# Side-chain changes in a nanobody against a Legionella GNAT family acetyltransferase

The target was a GNAT family acetyltransferase from Legionella.

Target sequence: MITLREPSAQDETVFISTMKNSRDIHFPFITAPCTSEEFQAYLSRSRQESEQYYIAWNNNQHIIGVFNISGIIRGSFKSAYLGYYASAECLGKGLMSKTLKLVLKEIFTTLELHRIEANIQPTNTASIQLATKNGFIKEGFSPRYLKINGIWQDHFRFALTFEDWLARQLPSSPPKGEDQTTYPIVIENQTFALRSQKRSL

Starting nanobody (VHH), numbered sequentially: EVQLQASGGGLVQPGGSLRLSCAASGIIRRISSYSWYRQAPGKQREVVATIVPGLGEKYQDSVEGRFTISRDMAKNTVYLQMNSLKPEDTAVYFCNAKTSVGPGEEYWGQGTQVTVSS

Here is the predicted structure of the unmutated complex.
């Protein structure tokens, strides 16, 4: 079972230990909070209205990974950026992919966002595979996009929209030309009727 | 913390209509679903309709086509429009909100009585 939680002050010791032990899989792409000061800054930022951070936990109270939604802008934009990093101790069991599915559900339902971007360094093959396995589409290339470890790094821009995420949730595609005013969607063993005009489609 | 305030019950004749309201306040950005439940005398509480923000609605078979759940996002209010009411719809109606993040908390409003009789 995977449990998503927002960051909490009680998480500090486990978080720092986990991230220190995960430096080898994070390098050179990201630097996770590894000191009390860095974790406190992360926790403080998690409370901003433009931010929605998740820590994923397994049944043994170990961290699977971290998923940070940042730069949320509403109105006509309804978009944000997604960053993620795994823990070394939970790596290799498909847990990051299972967790990303839960996070995408939060993004497109609870948070009601229309689009989410993941900007990934071209050499970060694991992150690219995770995003593409879960329906993200490469839209472009951004030279010198982010400064990481003192260097402005190139990134591929990956994105996923609500419509494309929703299409992946359908049990099978309806035949073309059928009445599409409503159609069934199954999420968490429940069937919902979605109208074609949802979210200004 | 999420707080729910339900209203709109009353006495109505068979075939009539009522609209229930449920105003939500508190940490509403965490709400993953809203539901209306009802409890008839001598029966267990049962789900009547559910709405998932950003996604859609689901209905109990006995009310589908007659009841409509909806949201007013500006007012953070969930409605149950009940049409073609039958004596079998007589019950106390409760609104419910669930969160999927953290321990998965569930929140209830107070009940509102709906009575359908001649």
């Amino acid at each position: 079972m995977i449990t998503l939680r927002e960051p909490s002050a009680q998480d500090e010791t486990v978080f720092i230990s986990t991230m220190k032990n995960s430096r080898d899989i994070h390098f050179p792409f990201i630097t996770a909070p590894c000191t009390s000061e860095e974790f406190q800054a992360y926790l403080s930022r998690s409370r901003q209205e433009s931010e929605q951070y998740y820590i994923a936990w397994n049944n043994n109270q170990h961290i699977i990974g971290v998923f940070n939604i940042s730069g949320i802008i509403r109105g006509s934009f309804k978009s944000a950026y997604l960053g993620y990093y795994a823990s070394a101790e939970c790596l290799g069991k498909g847990l990051m992919s299972k967790t990303l599915k839960l996070v995408l559900k939060e993004i497109f339902t609870t948070l009601e966002l229309h689009r989410i971007e993941a900007n990934i360094q071209p050499t970060n093959t694991a992150s690219i595979q995770l995003a593409t396995k879960n329906g993200f589409i490469k839209e472009g290339f951004s030279p010198r996009y982010l400064k990481i470890n003192g260097i402005w790094q190139d990134h591929f821009r990956f994105a996923l929209t609500f419509e494309d995420w929703l299409a992946r949730q359908l049990p099978s595609s309806p035949p073309k030309g059928e009445d599409q005013t409503t159609y069934p969607i199954v999420i968490e063993n429940q069937t919902f009727a979605l109208r074609s005009q949802k979210r200004s489609l | 913390e999420v707080q729910l305030q339900a209203s709109g019950g009353g006495l109505v004749q068979p075939g009539g209509s009522l609209r229930l309201s449920c105003a939500a306040s508190g940490i509403i950005r965490r709400i993953s679903s809203y539901s209306w439940y009802r409890q008839a005398p001598g029966k267990q509480r049962e789900v009547v309709a559910t709405i998932v923000p950003g996604l859609g609605e689901k209905y109990q078979d006995s009310v589908e086509g007659r009841f409509t759940i909806s949201r007013d996002m500006a007012k953070n209010t969930v409605y149950l429009q009940m049409n073609s009411l039958k004596p079998e719809d007589t019950a106390v109606y409760f609104c419910n909100a669930k969160t999927s993040v953290g321990p998965g908390e569930e929140y209830w409003g107070q009940g509102t009585q709906v009575t359908v009789s001649s």

All structures and effects on binding described here were computed, and none was measured.

## Round 1: Leu55→Ile and Glu105→Ala

By the model's reckoning, the Leu55→Ile, Glu105→Ala variant was a weaker binder than the baseline, initially the starting design. In CDR2, Leu55 had packed against target Thr109, in a helix, and Ile187, in a strand. Glu105 in CDR3 had made no steady contact. The variant could not be placed with confidence. Isoleucine branches closer to the backbone than leucine and may have fitted less well, although the two changes could not be separated.

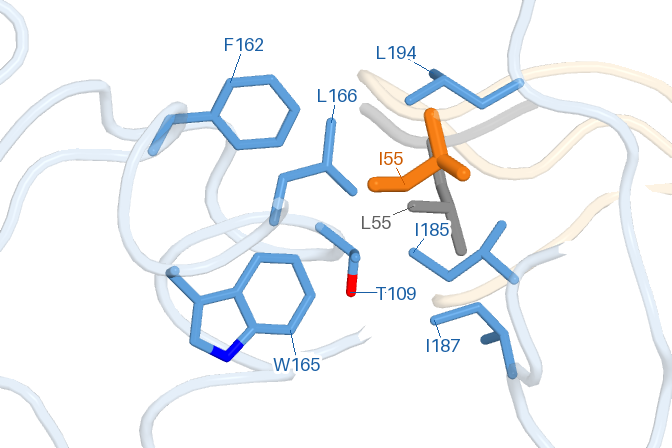
Leu55→Ile is shown near target Thr109, Phe162 and Ile187, with the old side chain in gray, the new one in orange and target residues in blue. These views use one predicted model apiece and draw its polar contacts as dashes; a bond that most other predictions lack is treated as absent in the text.

## Round 2: Arg30→Tyr and Ser100→Arg

Arg30→Tyr with Ser100→Arg severely compromised predicted affinity. Arg30 in CDR1 had formed a salt bridge with target Glu6, and Ser100 in CDR3 a hydrogen bond with target Glu106. No reliable binding mode emerged. Tyrosine cannot supply the positive charge of that bridge, and arginine may have been too long for the space beside Glu106.

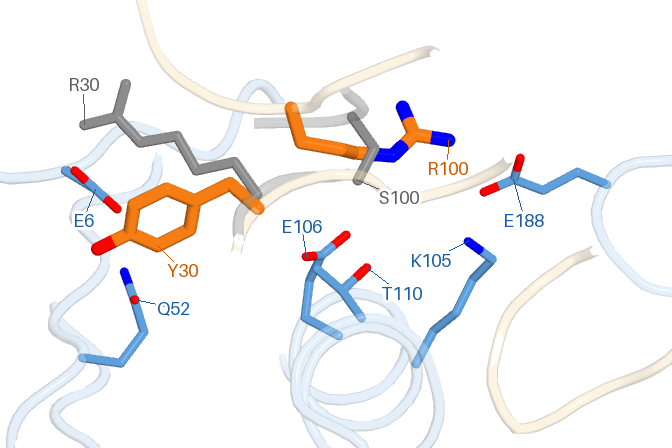
Arg30→Tyr and Ser100→Arg are overlaid on the baseline pose, with target Glu6, Gln52 and Glu106.

## Round 3: Leu55→Phe and Gly102→Glu

With Leu55→Phe and Gly102→Glu, computed affinity came out far behind the baseline. The backbone of Gly102 in CDR3 had been hydrogen-bonded to that of target Leu4, in a strand. The variant's position on the target was uncertain. Such close backbone pairing may leave little room for a side chain, and phenylalanine may also have crowded the site occupied by Leu55.

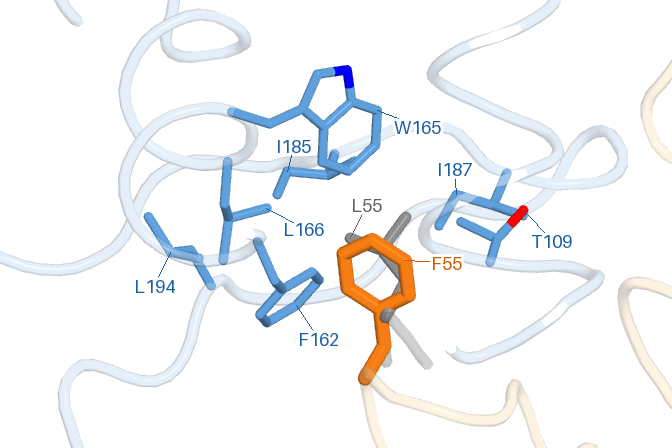
Leu55→Phe is shown with target Thr109, Phe162, Trp165 and Ile187.

## Round 4: Gly54→Asp and Ser100→Asp

For Gly54→Asp with Ser100→Asp, the predicted call was much worse. Gly54 in CDR2 had made a backbone hydrogen bond to target Arg199, while Ser100 bonded to Glu106. The model found no dependable placement. Aspartate at binder position 100 would put one carboxylate next to another, a plausible source of repulsion, though Asp54 may also have contributed.

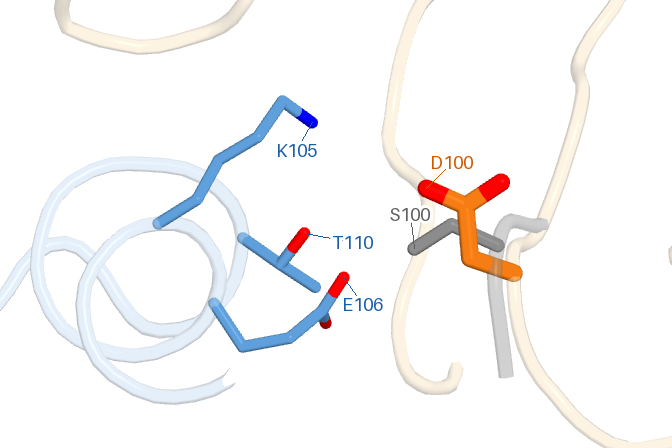
Ser100→Asp is superimposed on the baseline pose beside target Lys105, Glu106 and Thr110.

## Round 5: Gly54→Pro and Gly102→Tyr

If tested, Gly54→Pro with Gly102→Tyr would be expected to fall far behind the baseline. Both glycines had engaged the target through their backbones, at Arg199 and Leu4 respectively, and neither bond could be confirmed in the poorly defined complex. Proline may have overconstrained CDR2, or the tyrosine ring may have obstructed the approach to Leu4.

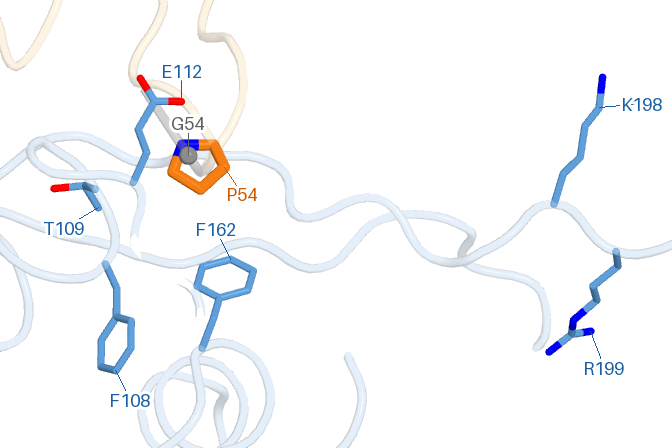
Gly54→Pro is shown with target Phe108, Glu112, Phe162 and Arg199.

## Round 6: Ile31→Leu and Ser100→Asn

The model rated the Ile31→Leu, Ser100→Asn variant a stronger binder than the baseline. Leu31 in CDR1 only grazed target Thr110, as isoleucine had. Asn100 kept the hydrogen bond to Glu106, consistent with a compact, neutral donor suiting this acidic residue. Nearby, binder Val101 lost its packing against target Tyr54. These contacts did not explain the gain. Both changes were carried forward.

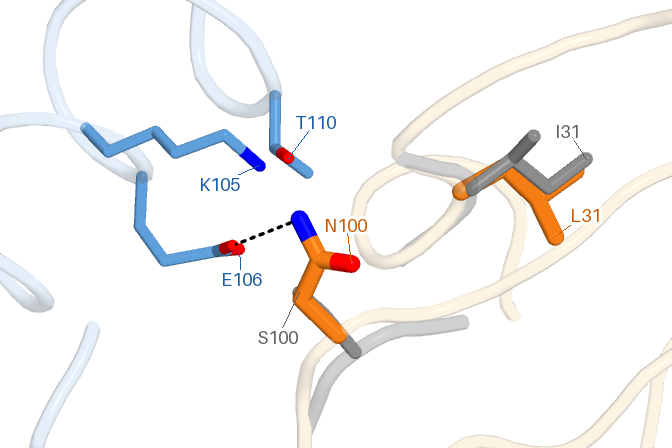
Ile31→Leu and Ser100→Asn are shown with target Lys105, Glu106 and Thr110.

## Round 7: Pro53→Val and Leu55→Pro

Pro53→Val with Leu55→Pro sharply lowered predicted affinity. Pro53 had rested against target Glu112, and in this baseline Leu55 lay among Thr109, Phe162, Trp165, Ile187 and Phe192. The variant had no well-defined pose. Moving the proline probably reshaped CDR2, and its short ring would be unlikely to fill this largely hydrophobic pocket as leucine had.

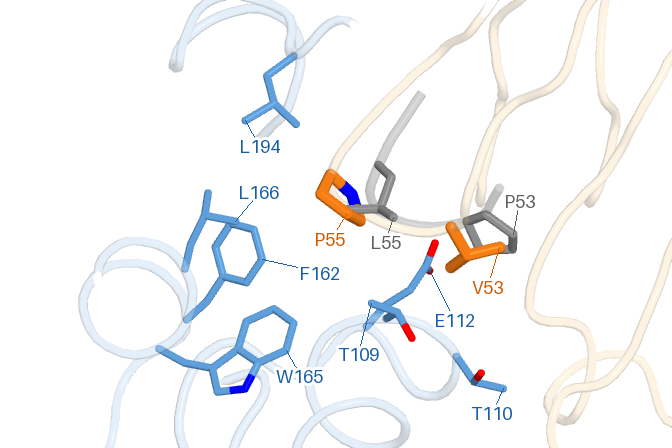
Pro53→Val and Leu55→Pro are shown with target Thr109, Glu112, Phe162 and Trp165.

## Round 8: Ser32→Ala and Gly54→Ala

Set against the baseline, the modelled affinity of the Ser32→Ala, Gly54→Ala variant came out ahead. Gly54 had by now only skimmed target Phe108, Glu112 and Phe162, whereas Ala54 packed against Phe162, suggesting that a methyl group filled a small nonpolar gap. Ser32 in CDR1 had lightly touched Thr110, and Ala32 brushed both Thr110 and Glu106.

Elsewhere, binder Arg29 gained a hydrogen bond to the backbone of target Glu51, and Val101 regained target Tyr54. The individual contributions were unresolved, and both alanines entered the baseline.

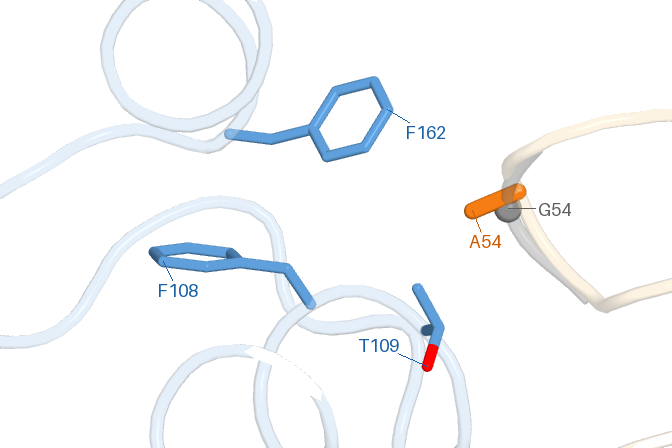
Gly54→Ala is shown with target Phe108, Thr109 and Phe162.

## Round 9: Arg29→Asn and Asn100→Ser

The computed verdict on Arg29→Asn with Asn100→Ser was worse. Although close to the like-charged target Arg74, Arg29 in CDR1 had formed a salt bridge with Glu49 and hydrogen bonds to Gln52 and the backbones of Glu49 and Glu51. The shorter, neutral Asn29 made only glancing contact with Gln52, Thr110 and Leu111.

Ser100 still bonded to Glu106, but the pose shifted and binder Val101 exchanged target Arg5 for Leu4. Loss of the arginine's polar network was a likely cause, though the return to serine may have mattered too.

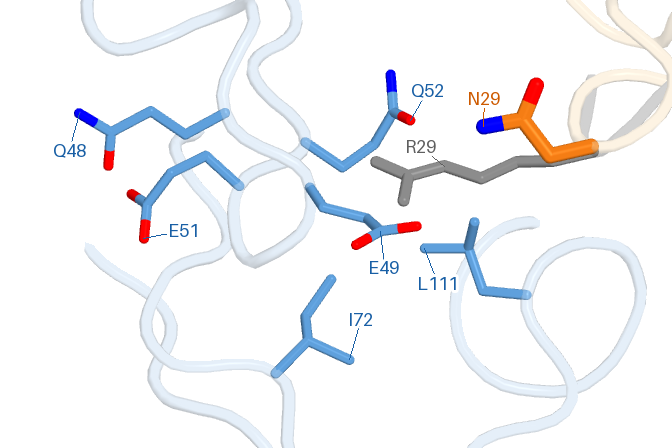
Arg29→Asn is shown with target Glu49, Glu51, Gln52 and Leu111.

## Round 10: Pro53→Ser and Gly102→Leu

Pro53→Ser with Gly102→Leu would be expected to trail the baseline by a wide margin. No trustworthy complex was obtained, leaving both the packing on target Glu112 and the backbone bond to Leu4 unconfirmed. Serine may have loosened CDR2. Leucine fared like glutamate and tyrosine at binder position 102, suggesting a lack of space regardless of chemistry, although each came with a second change.

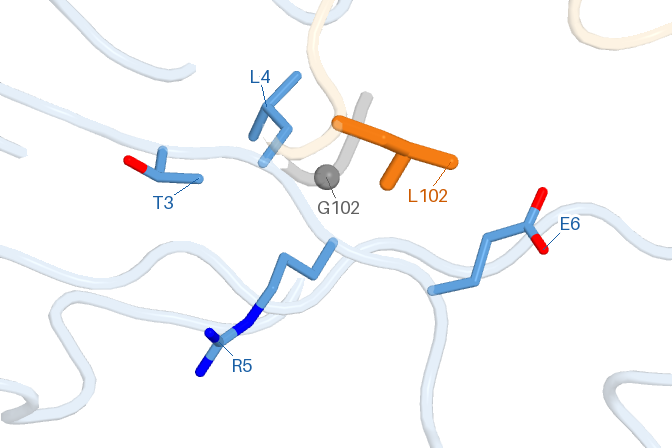
Gly102→Leu is overlaid on the baseline pose next to target Thr3, Leu4, Arg5 and Glu6.

## Round 11: Ala54→Gly and Leu55→Ile

According to the model, the Ala54→Gly, Leu55→Ile variant was a much weaker binder than the baseline. Gly54 merely brushed target Phe162 and Leu194, giving up the alanine's packing on Phe162. Ile55 retained the leucine's contacts with Thr109, Ile187 and Phe192 and added Trp165 and Ile185, while binder Arg29 lost its bond to Glu51.

Touching more of the pocket therefore did not ensure a better prediction. The result fitted a preference for Ala54, for Leu55 as hinted in round 1, or for both.

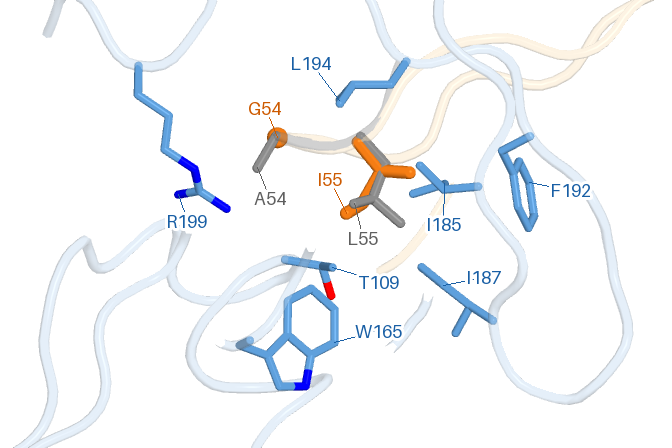
Ala54→Gly and Leu55→Ile are shown with target Thr109, Trp165, Ile185, Ile187 and Phe192.

## Round 12: Gly56→Pro and Tyr59→Phe

Gly56→Pro with Tyr59→Phe left predicted affinity about the same. In CDR2, Gly56 had scarcely reached target Ala193, whereas Pro56 packed against Leu194 in the same strand. Neither aromatic residue at binder position 59 made steady contact. The pose shifted and Arg29 lost its bond to target Glu51, possibly offsetting the new packing. Neither change was retained.

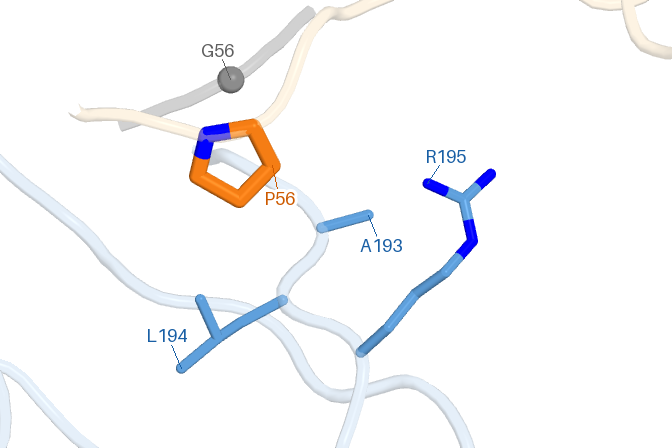
Gly56→Pro is shown with target Ala193, Leu194 and Arg195.

## Round 13: Ala32→Val and Val52→Asn

Computed affinity for the Ala32→Val, Val52→Asn variant fell far below the baseline. Ala32 had lightly touched target Glu106 and Thr110, and Val52 in CDR2 had packed against Phe192. The variant could not be docked convincingly. A polar amide is probably a poor substitute for valine against an aromatic ring, and the bulkier Val32 may have crowded the target helix.

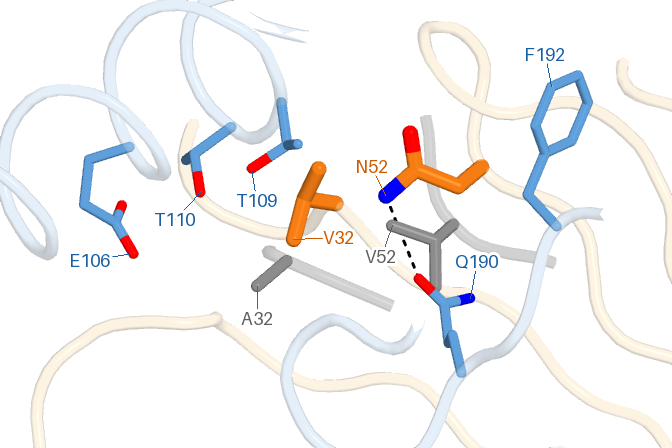
Ala32→Val and Val52→Asn are shown with target Glu106, Thr109, Thr110 and Phe192.

## Round 14: Ile28→Thr and Gly56→Pro

For Ile28→Thr with Gly56→Pro, the model's call was better. Position 28 in CDR1 made no steady contact before or after, while Pro56 packed against both target Ala193 and Leu194. The pose shifted, and binder Arg29 left the Glu51 backbone and took over the salt bridge with Glu6 from Arg30. Arg30 stopped packing on Glu6 and settled against Thr110, near the like-charged Arg74.

Because Pro56 had brought no net gain alongside Phe59 in round 12, the improvement may have depended on Thr28 and the rearranged CDR1 contacts. Both changes were carried forward.

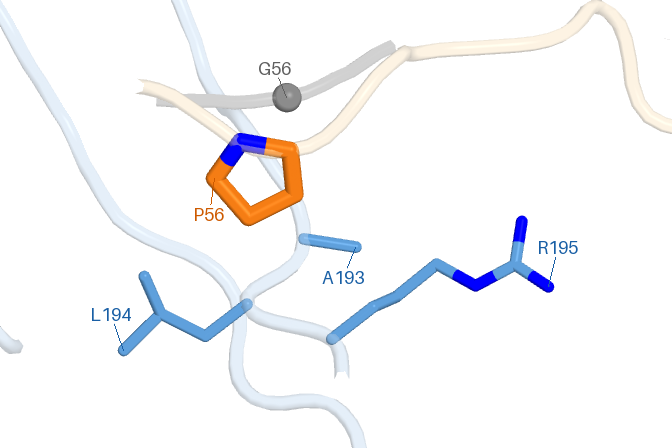
Gly56→Pro is shown beside target Ala193, Leu194 and Arg195.

## Round 15: Lys58→Ile and Tyr59→Phe

In a test, Lys58→Ile with Tyr59→Phe would be expected to finish about level with the baseline. Lys58 in CDR2 had packed against target Thr191 and Phe192 and hydrogen-bonded to the Thr191 backbone. Ile58 kept only the Phe192 contact, suggesting that nonpolar packing was sufficient here. Position 59 again had no steady partner, and the baseline was kept.

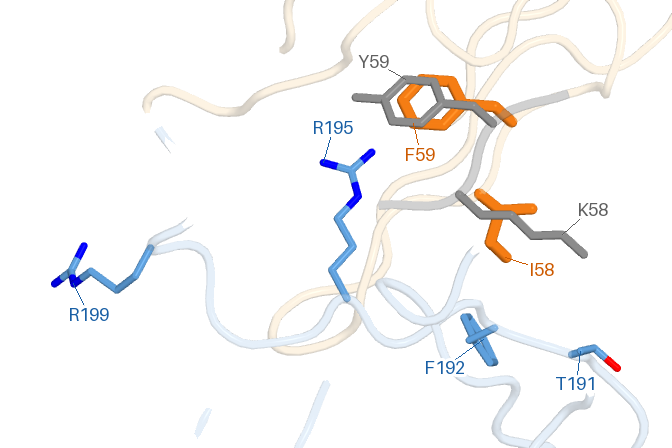
Lys58→Ile and Tyr59→Phe are shown with target Thr191, Phe192, Arg195 and Arg199.

## Round 16: Arg29→Leu and Val101→Ile

Arg29→Leu with Val101→Ile greatly reduced modelled affinity. Arg29 had supplied the salt bridge to target Glu6, and Val101 had packed against target Arg5 and Tyr54. The resulting complex was too uncertain to interpret. Leucine cannot pair with a carboxylate, so the loss of charge may have mattered, as in round 9. Isoleucine's extra bulk could also have disturbed the adjacent Gly102 backbone bond.

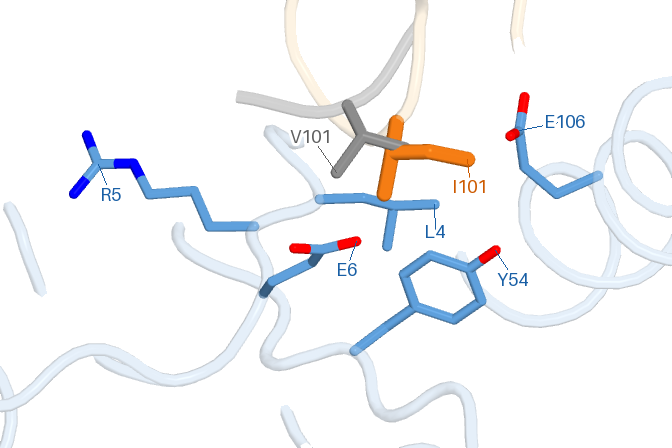
Val101→Ile is superimposed on the baseline pose with target Leu4, Arg5, Tyr54 and Glu106.

## Round 17: Glu57→Val and Tyr59→Leu

The model judged the Glu57→Val, Tyr59→Leu variant about as good a binder as the baseline. Glu57 in CDR2 had formed a salt bridge with target Arg199, whereas Val57 made no steady contact. Leu59, like tyrosine, did not engage the target. The bridge thus appeared dispensable, perhaps because Arg199 lay in a flexible loop. Neither change was adopted.

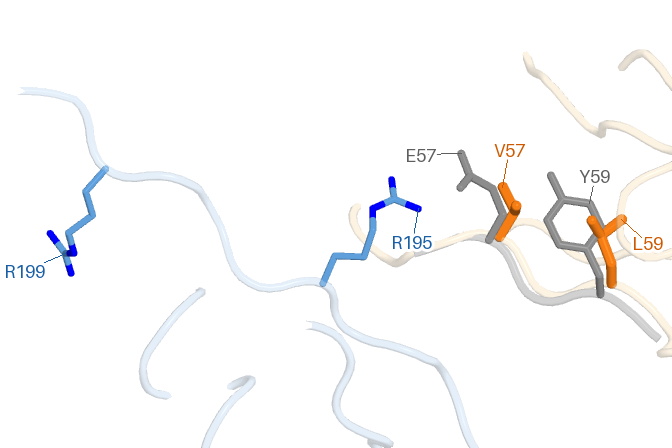
Glu57→Val and Tyr59→Leu are shown with target Arg195 and Arg199.

## Overall best design

The best design came from round 14 and carried Ile28→Thr, Ile31→Leu, Ser32→Ala, Gly54→Ala, Gly56→Pro and Ser100→Asn. It was predicted to bind far better than the starting nanobody, with a confidently modelled interface.

Final sequence: EVQLQASGGGLVQPGGSLRLSCAASGITRRLASYSWYRQAPGKQREVVATIVPALPEKYQDSVEGRFTISRDMAKNTVYLQMNSLKPEDTAVYFCNAKTNVGPGEEYWGQGTQVTVSS

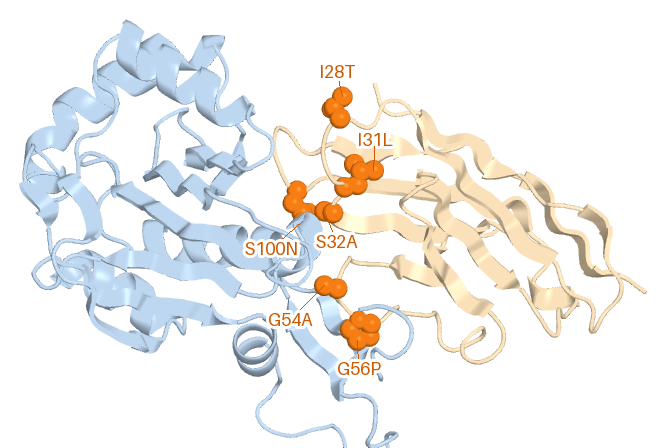
The final complex is shown with the target in pale blue, the binder in pale orange and side chains differing from the start as orange spheres.

## What the predictions favored

Because changes came in pairs, these preferences remained inferences. The predictions favored a compact, nonpolar CDR2 surface: Val52 against target Thr109 and Phe192, Pro53 against Glu112, Ala54 against Phe162, and Leu55 among Thr109, Phe162, Ile187 and Phe192. Pro56 added packing on Ala193 and Leu194, but accompanied a gain only alongside Thr28.

Around this core, they favored arginines facing the target's acidic loop residues, with Arg29 at Glu6, and Arg30 and framework Arg71 at Glu112. Arg71 itself was never varied. In CDR3, they favored a small, neutral hydrogen-bond donor at position 100 for target Glu106, valine at 101 against target Arg5 and Tyr54, and glycine at 102 for backbone pairing with Leu4. Binder positions 57 to 59 tolerated the hydrophobic replacements tried.

The predictions argued against removing the charge of binder Arg29 or Arg30, replacing Pro53 or Leu55, and placing asparagine at 52, aspartate or proline at 54, or a charge at 100. Variants with added bulk at 32, 101 or 102 were also predicted to bind much more weakly.